Q: What are the two chains, and how does the starting design sit?

Target, the bacterial RNA-binding protein Hfq: MAKSQINVQDQFLNKVRKEKIWVNVQLTTGKELEGYITSFDNFSLILKSSTDQLIYKHAISCISPYDKTGKFQTFEEKPGT

Starting design, an 87-residue minibinder: QPPPLPYPFPAANGRGGFGQVPAVRIDGRAERLFRRYVRAYDRGDRAEARRAAARFFARLRRSYARDPELLRAFDENQRREEAAIDQ

Backbone model:
Amino acid sequence: MAKSQINVQDQFLNKVRKEKIWVNVQLTTGKELEGYITSFDNFSLILKSSTDQLIYKHAISCISPYDKTGKFQTFEEKPGT
Amino acid sequence: QPPPLPYPFPAANGRGGFGQVPAVRIDGRAERLFRRYVRAYDRGDRAEARRAAARFFARLRRSYARDPELLRAFDENQRREEAAIDQ
Repeated sequence: MAKSQINVQDQFLNKVRKEKIWVNVQLTTGKELEGYITSFDNFSLILKSSTDQLIYKHAISCISPYDKTGKFQTFEEKPGT
Repeated sequence: QPPPLPYPFPAANGRGGFGQVPAVRIDGRAERLFRRYVRAYDRGDRAEARRAAARFFARLRRSYARDPELLRAFDENQRREEAAIDQ
């Protein structure tokens, strides 16, 4: 199962948090939010823009960093995970 | 502007957390309490982590006192986070 995926997720979240990378968060409802991830725990994260929002990880479809250098695109590249 | 490069999250088809409300606005005090909780948890200070988490959820309950579905979600999420602290 996806134990390595869990470690990569934490690495991704820590990297975008520490480097203050603007992200797009797509929710399972289809809604999109943008901001900086300033803090997270096992179940949720804080997204900061003009306001702060608490978002639960179960409700996230994907997170897309606005990273023109391409440094983030290879964290999880496994078929069939 | 170029589109962002997506990083998928594994719970895309699951249901959990806030039921139908996946994101909740919080004020600056709630944000600071959440950060205190996470920092205390990361350093192993279970007593401070539990105190900060309890205050965080109390703040959320005051902010959304008229929304029983959110209040139920906050109760469930606090139990999850406190169980993780006690591990």

A: The binder's Pro22 to Ile26 stretch runs along a target strand, making backbone hydrogen bonds with the target's Tyr56, Leu54 and Asp52. Its N-terminal loop lays Tyr7 and Phe9 against a target helix and the segment around Ile63. Its three helices cover the target's Ser39 to Phe43 region, Ile46 and Leu54.

All structures and outcomes here come from computational prediction, not from measurement. Each mutant of the binder is compared with the template, the best design up to that point.

Q: What does F56Y do?

A: Predicted affinity is far lower. The binder's Phe56, on its second helix, rests against the target's Leu54, and with tyrosine the complex cannot be modelled reliably. The added hydroxyl may lack room or a polar partner in this hydrophobic spot.

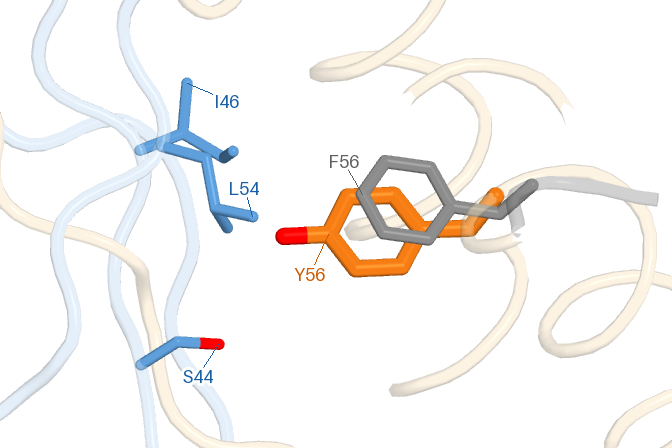
F56Y overlaid on the template's pose near target Ser44, Ile46 and Leu54, with the old side chain gray, the new one orange and target residues blue. Throughout, dashed lines are the polar contacts of just the one model drawn; a bond that most other predictions lack is treated as absent in the text.

Q: And P22A, just before the binder's first strand?

A: This gives much higher predicted affinity and becomes the template. Alanine gives up proline's contact with target Leu27 but keeps the backbone hydrogen bond to target Tyr56, which the binder's Val21 now touches too. Removing the rigid ring may let the loop settle more comfortably.

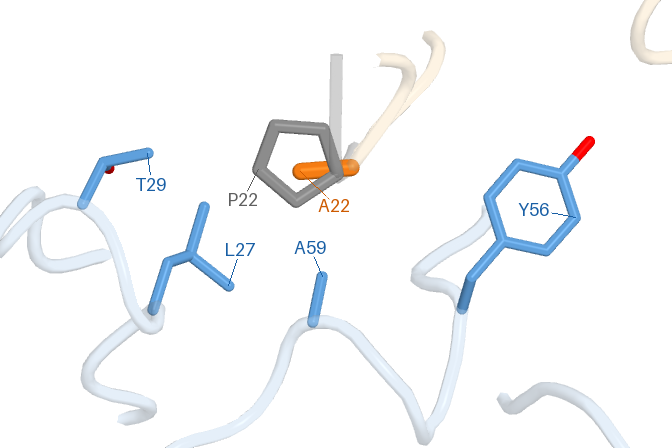
P22A with target Leu27, Thr29, Tyr56 and Ala59.

Q: What about P6F in the N-terminal loop?

A: Predicted affinity is lower. Proline sits against target Cys62, whereas phenylalanine only grazes Cys62 and Ile63. The binder's Leu5 and Phe18 pick up target Pro65 and His58, respectively, but apparently this does not compensate.

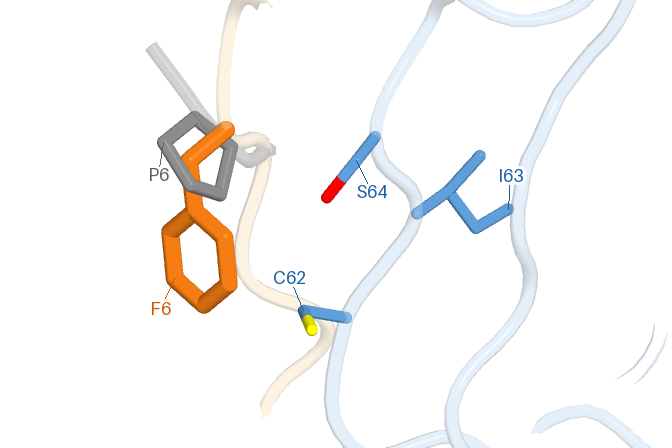
P6F with target Cys62, Ile63 and Ser64.

Q: How does F34I fare on the first helix?

A: It leaves predicted affinity far lower. The binder's Phe34 spans the target's Ser39, Phe40, Asp41, Ile46 and Leu54, and the mutant has no dependable placement. Isoleucine is also hydrophobic, but its shorter, branched shape probably cannot cover that broad patch.

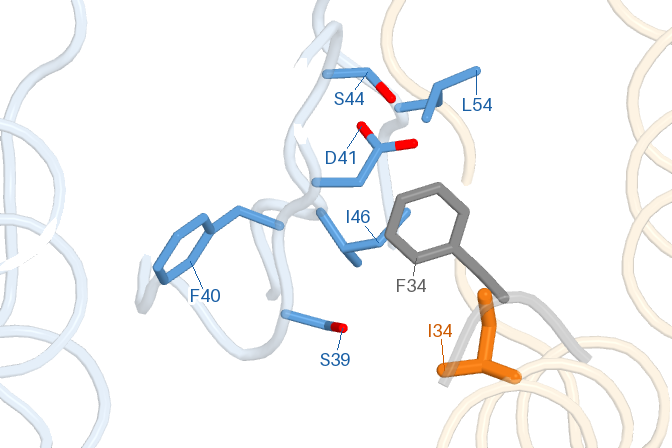
F34I overlaid on the template's pose near target Phe40, Ile46 and Leu54.

Q: What comes of A22F+Y37H+E81H+A84V?

A: Together they give lower predicted affinity. Binder Phe22 reaches target Thr29 and Ala59, His37 retains tyrosine's hydrogen bond to target Asp41, and His81 bonds to Asp41 where glutamate had placed a like charge. Binder Val84 meets target Asn42 and Phe43. These contacts look favorable, so they do not explain the decline, and no single substitution can be blamed.

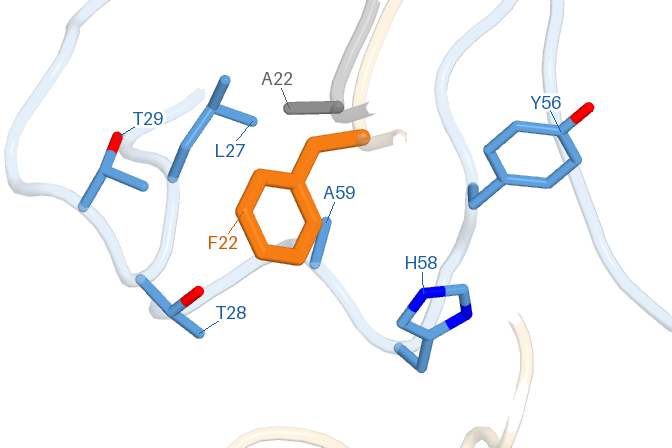
A22F with target Leu27, Thr29, Tyr56 and Ala59.

Q: And Y7W+F9I+G16H+Y41H?

A: Predicted affinity is much lower. The binder's Tyr7 and Phe9 lose their backbone bonds to target Ile63 and Ser61, along with most of their packing: Trp7 just brushes target Val8, and Ile9 rests only on target Gln9. Binder positions 16 and 41 have little contact either way. A loosened N-terminal loop is a plausible cause, though the four effects cannot be separated.

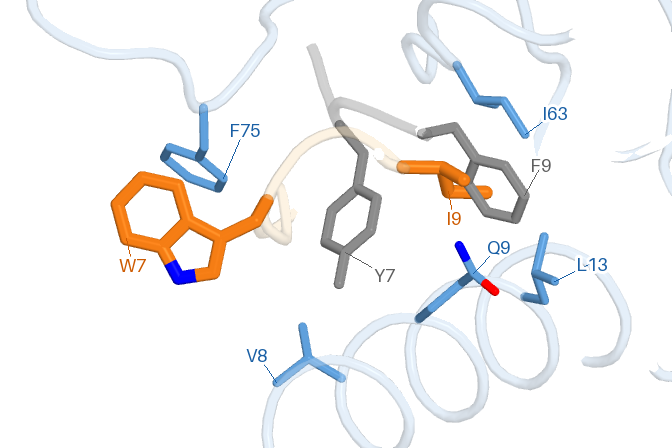
Y7W and F9I near target Val8, Gln9, Leu13 and Ile63, with the old binder overlaid on the new pose.

Q: What happens with F18Y?

A: Predicted affinity is essentially unchanged, so the template stays. This loop residue keeps its contact with target Tyr56 and adds one with His58. The site seems to accept either aromatic ring.

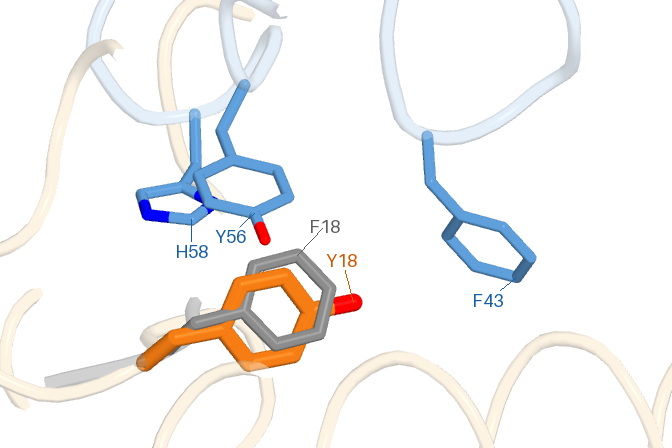
F18Y with target Phe43, Tyr56 and His58.

Q: What about P8A+P10R+A23F+L60W?

A: The result is far lower predicted affinity, with no trustworthy arrangement of the complex. In the template, binder Ala23 lies against target Ile55, while the other three make only glancing contacts. Phenylalanine could crowd the strand pairing, but the bulky tryptophan or the loss of two loop prolines could also be responsible.

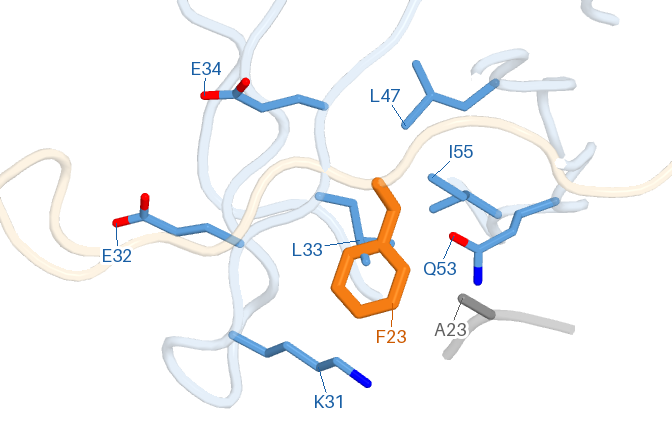
A23F overlaid on the template's pose near target Leu33, Gln53 and Ile55.

Q: How does E31D do on the first helix?

A: Predicted affinity is lower. The binder's Glu31 lies against target Asp52; aspartate loses that packing and puts its negative charge close to the target's. The shorter side chain probably has less freedom to escape the repulsion.

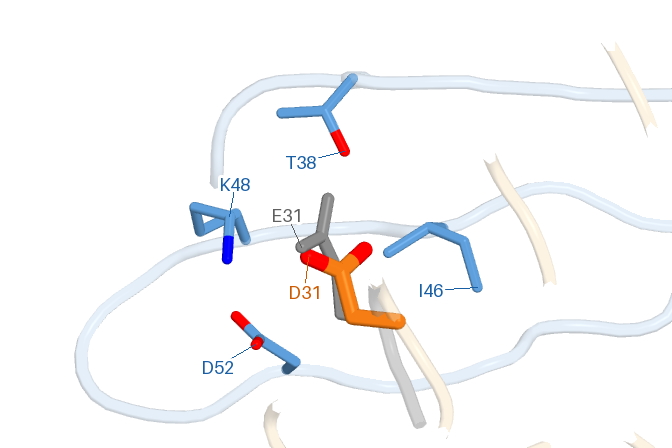
E31D with target Ile46, Lys48 and Asp52.

Q: And P4R+A12F+G16D+V21A?

A: For this mutant, predicted affinity is far lower and the binding mode is uncertain. In the template, binder Val21 contacts target Tyr56, Pro4 skims target Pro65, and Ala12 and Gly16 skim target His58. Trimming the valine or altering the loop's shape might matter, but neither is isolated.

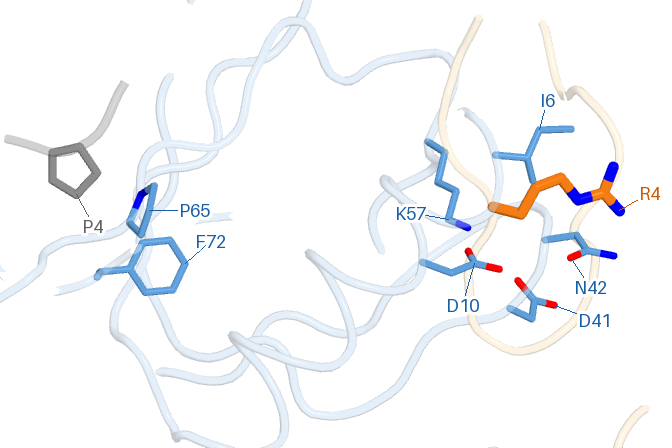
P4R overlaid on the template's pose, with target Asp10, Lys57 and Pro65.

Q: What does P4A do alone?

A: Predicted affinity stays about level, and the template is kept. Alanine, like proline, only brushes target Pro65. Elsewhere, binder Phe18 gains target His58 and binder Tyr7 loses target Val8. Position 4 appears peripheral.

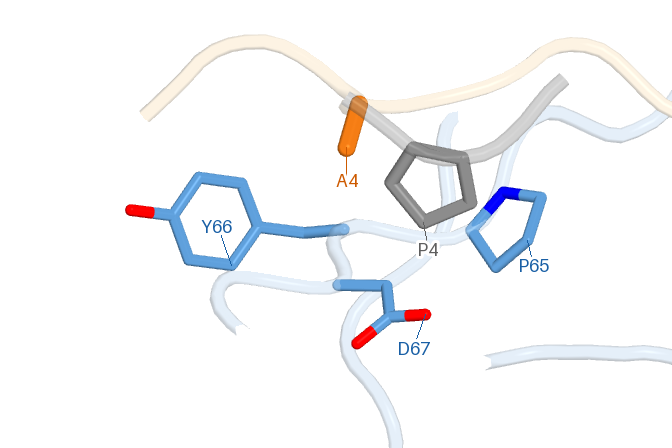
P4A near target Pro65, Tyr66 and Asp67, with the old binder overlaid on the new pose.

Q: What about F56V?

A: Much lower predicted affinity follows, again without a reliable complex. Valine is probably too short to replace the ring against target Leu54. Since tyrosine also fares badly, this position seems to need phenylalanine's size and nonpolar tip, possibly for the binder's own fold as well.

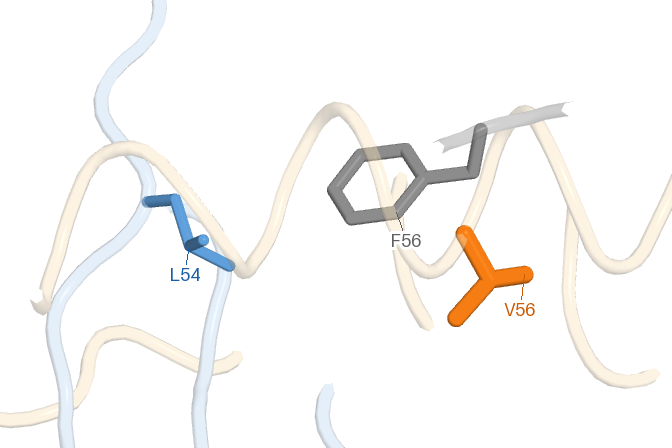
F56V overlaid on the template's pose beside target Leu54.

Q: How does E31A fare?

A: Predicted affinity is higher, making this the template. Alanine still touches target Asp52 but brings no negative charge, which fits the poorer result with aspartate. The gain comes even though binder Tyr37 loses its hydrogen bond to target Asp41.

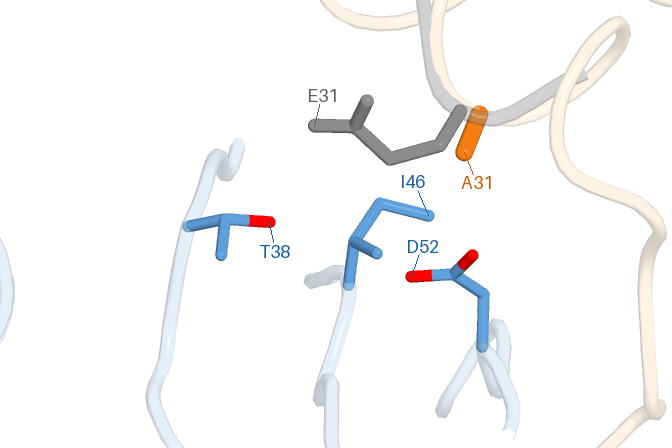
E31A with target Thr38, Ile46 and Asp52.

Q: And F9P+F18Y+R25N+E81V?

A: This set has higher predicted affinity, and all four are carried forward. Binder Val81 keeps the contact with target Phe43 while removing a negative charge near target Asp41, and binder Tyr37 regains its bond to Asp41. Binder Asn25 hydrogen-bonds to target Gln53, whereas arginine leaned on Thr51. Binder Tyr18 holds target Tyr56 and His58 but lets go of Phe43. Binder Pro9 touches just target Ile60 and Ser61, losing phenylalanine's wider packing and backbone bond.

Charge relief and the new hydrogen bonds may outweigh those losses, but no substitution earns the credit alone. F18Y by itself makes little difference on an earlier template.

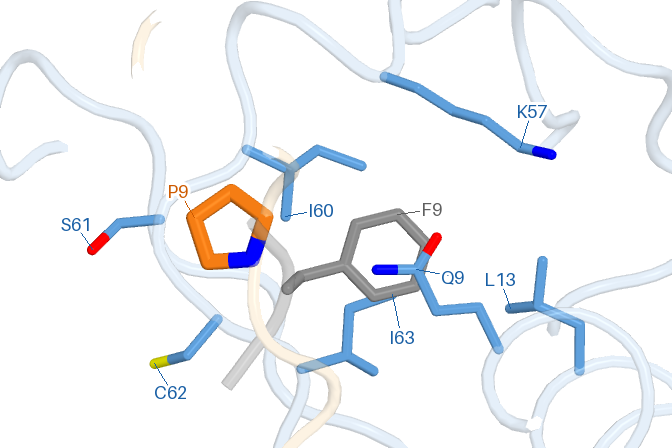
F9P with target Leu13, Lys57, Ile60, Ser61 and Ile63.

Q: What does A84I do on the third helix?

A: It leaves predicted affinity about the same and is not kept. Alanine already reaches target Phe43, and isoleucine finds no further partner. A new hydrogen bond from the backbone of binder Gly14 to target His58 brings no evident benefit.

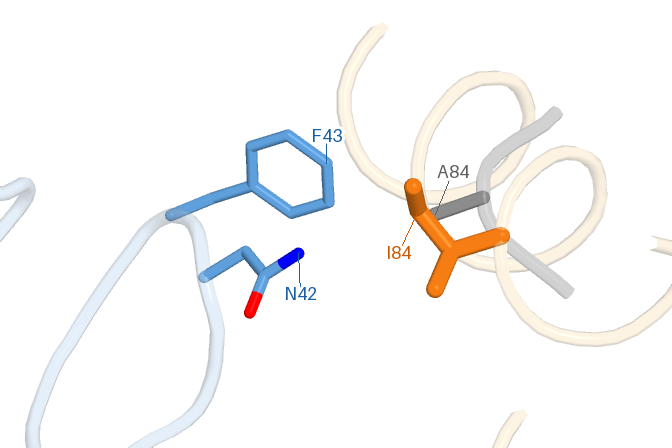
A84I with target Asn42 and Phe43.

Q: What about P6F+Y7F+R80F+V81S?

A: There is little change in predicted affinity, so the template stands. Binder Phe6 gains target Cys62. Binder Phe7 trades target Phe12 for Lys57, Ile60 and Ser61, bonding to the Ser61 backbone, while binder Pro2 reaches target Phe12, Lys15 and Pro65. Binder Phe80 touches target Phe43 as arginine did, but Ser81 has less contact there than valine. Gains and losses may cancel.

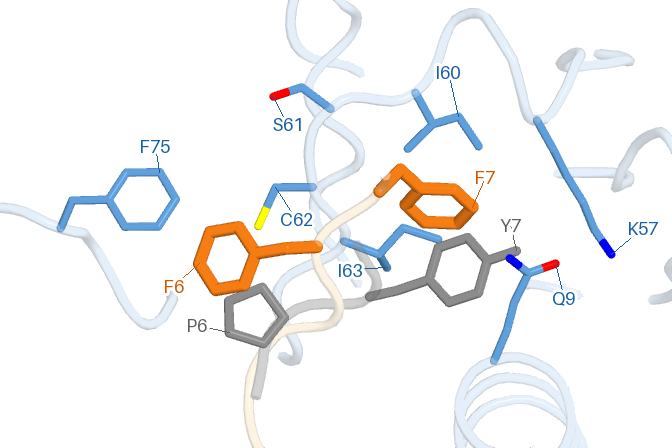
Y7F and P6F near target Lys57, Ile60, Ser61 and Cys62, with the old binder overlaid on the new pose.

Q: And A31S?

A: Predicted affinity holds roughly steady, and alanine stays. Serine replaces simple packing against target Asp52 with a hydrogen bond. Avoiding a negative charge here seems to matter more than bonding to the aspartate.

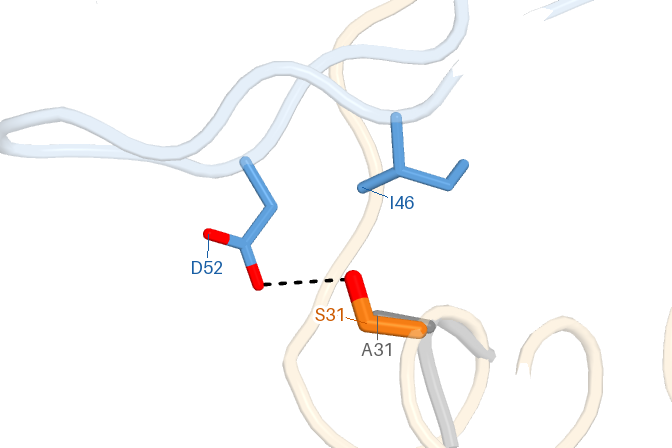
A31S with target Ile46 and Asp52.

Q: What happens with R15K?

A: Predicted affinity is comparable, so the template is unchanged. The binder's loop arginine leans on target His58, while lysine keeps the positive charge but hardly reaches it. That contact probably contributes little.

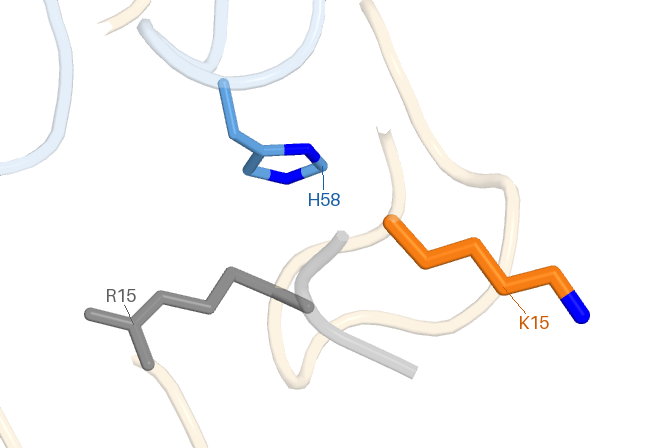
R15K with target His58.

Q: Which design is best overall?

A: The one carrying F9P+F18Y+P22A+R25N+E31A+E81V. Its predicted affinity is far higher than the starting design's, and its interface is modelled with confidence.

Final design: QPPPLPYPPPAANGRGGYGQVAAVNIDGRAARLFRRYVRAYDRGDRAEARRAAARFFARLRRSYARDPELLRAFDENQRRVEAAIDQ

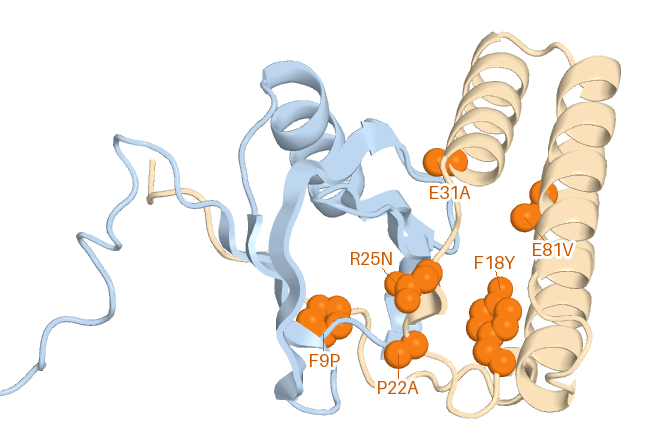
The final complex, with the target pale blue, the binder pale orange and side chains that differ from the start as orange spheres.

Q: What does this target want from a binder?

A: The predictions favor backbone pairing of binder positions 22, 24 and 26 with the target's Tyr56, Leu54 and Asp52, with alanine preferred to proline at 22. They favor phenylalanine at binder position 34, over the target's Phe40, Ile46 and Leu54 patch, and at 56, against Leu54. Isoleucine at 34, and valine or tyrosine at 56, are to be avoided.

Facing target Asp52, binder position 31 does best small and uncharged, as alanine or serine, and worse when acidic. Valine at 81, on target Phe43 near Asp41, and asparagine at 25, bonding to target Gln53, are supported only as part of a group.

Either phenylalanine or tyrosine suits binder position 18 beside target Tyr56. The binder's Tyr7, Tyr37 and Asn77 also hold the modelled interface, against target Phe12, Asp41 and Tyr56, respectively, though none is tested alone. Binder positions 4, 15 and 84 tolerate modest changes, and extra contacts do not in themselves bring higher predicted affinity.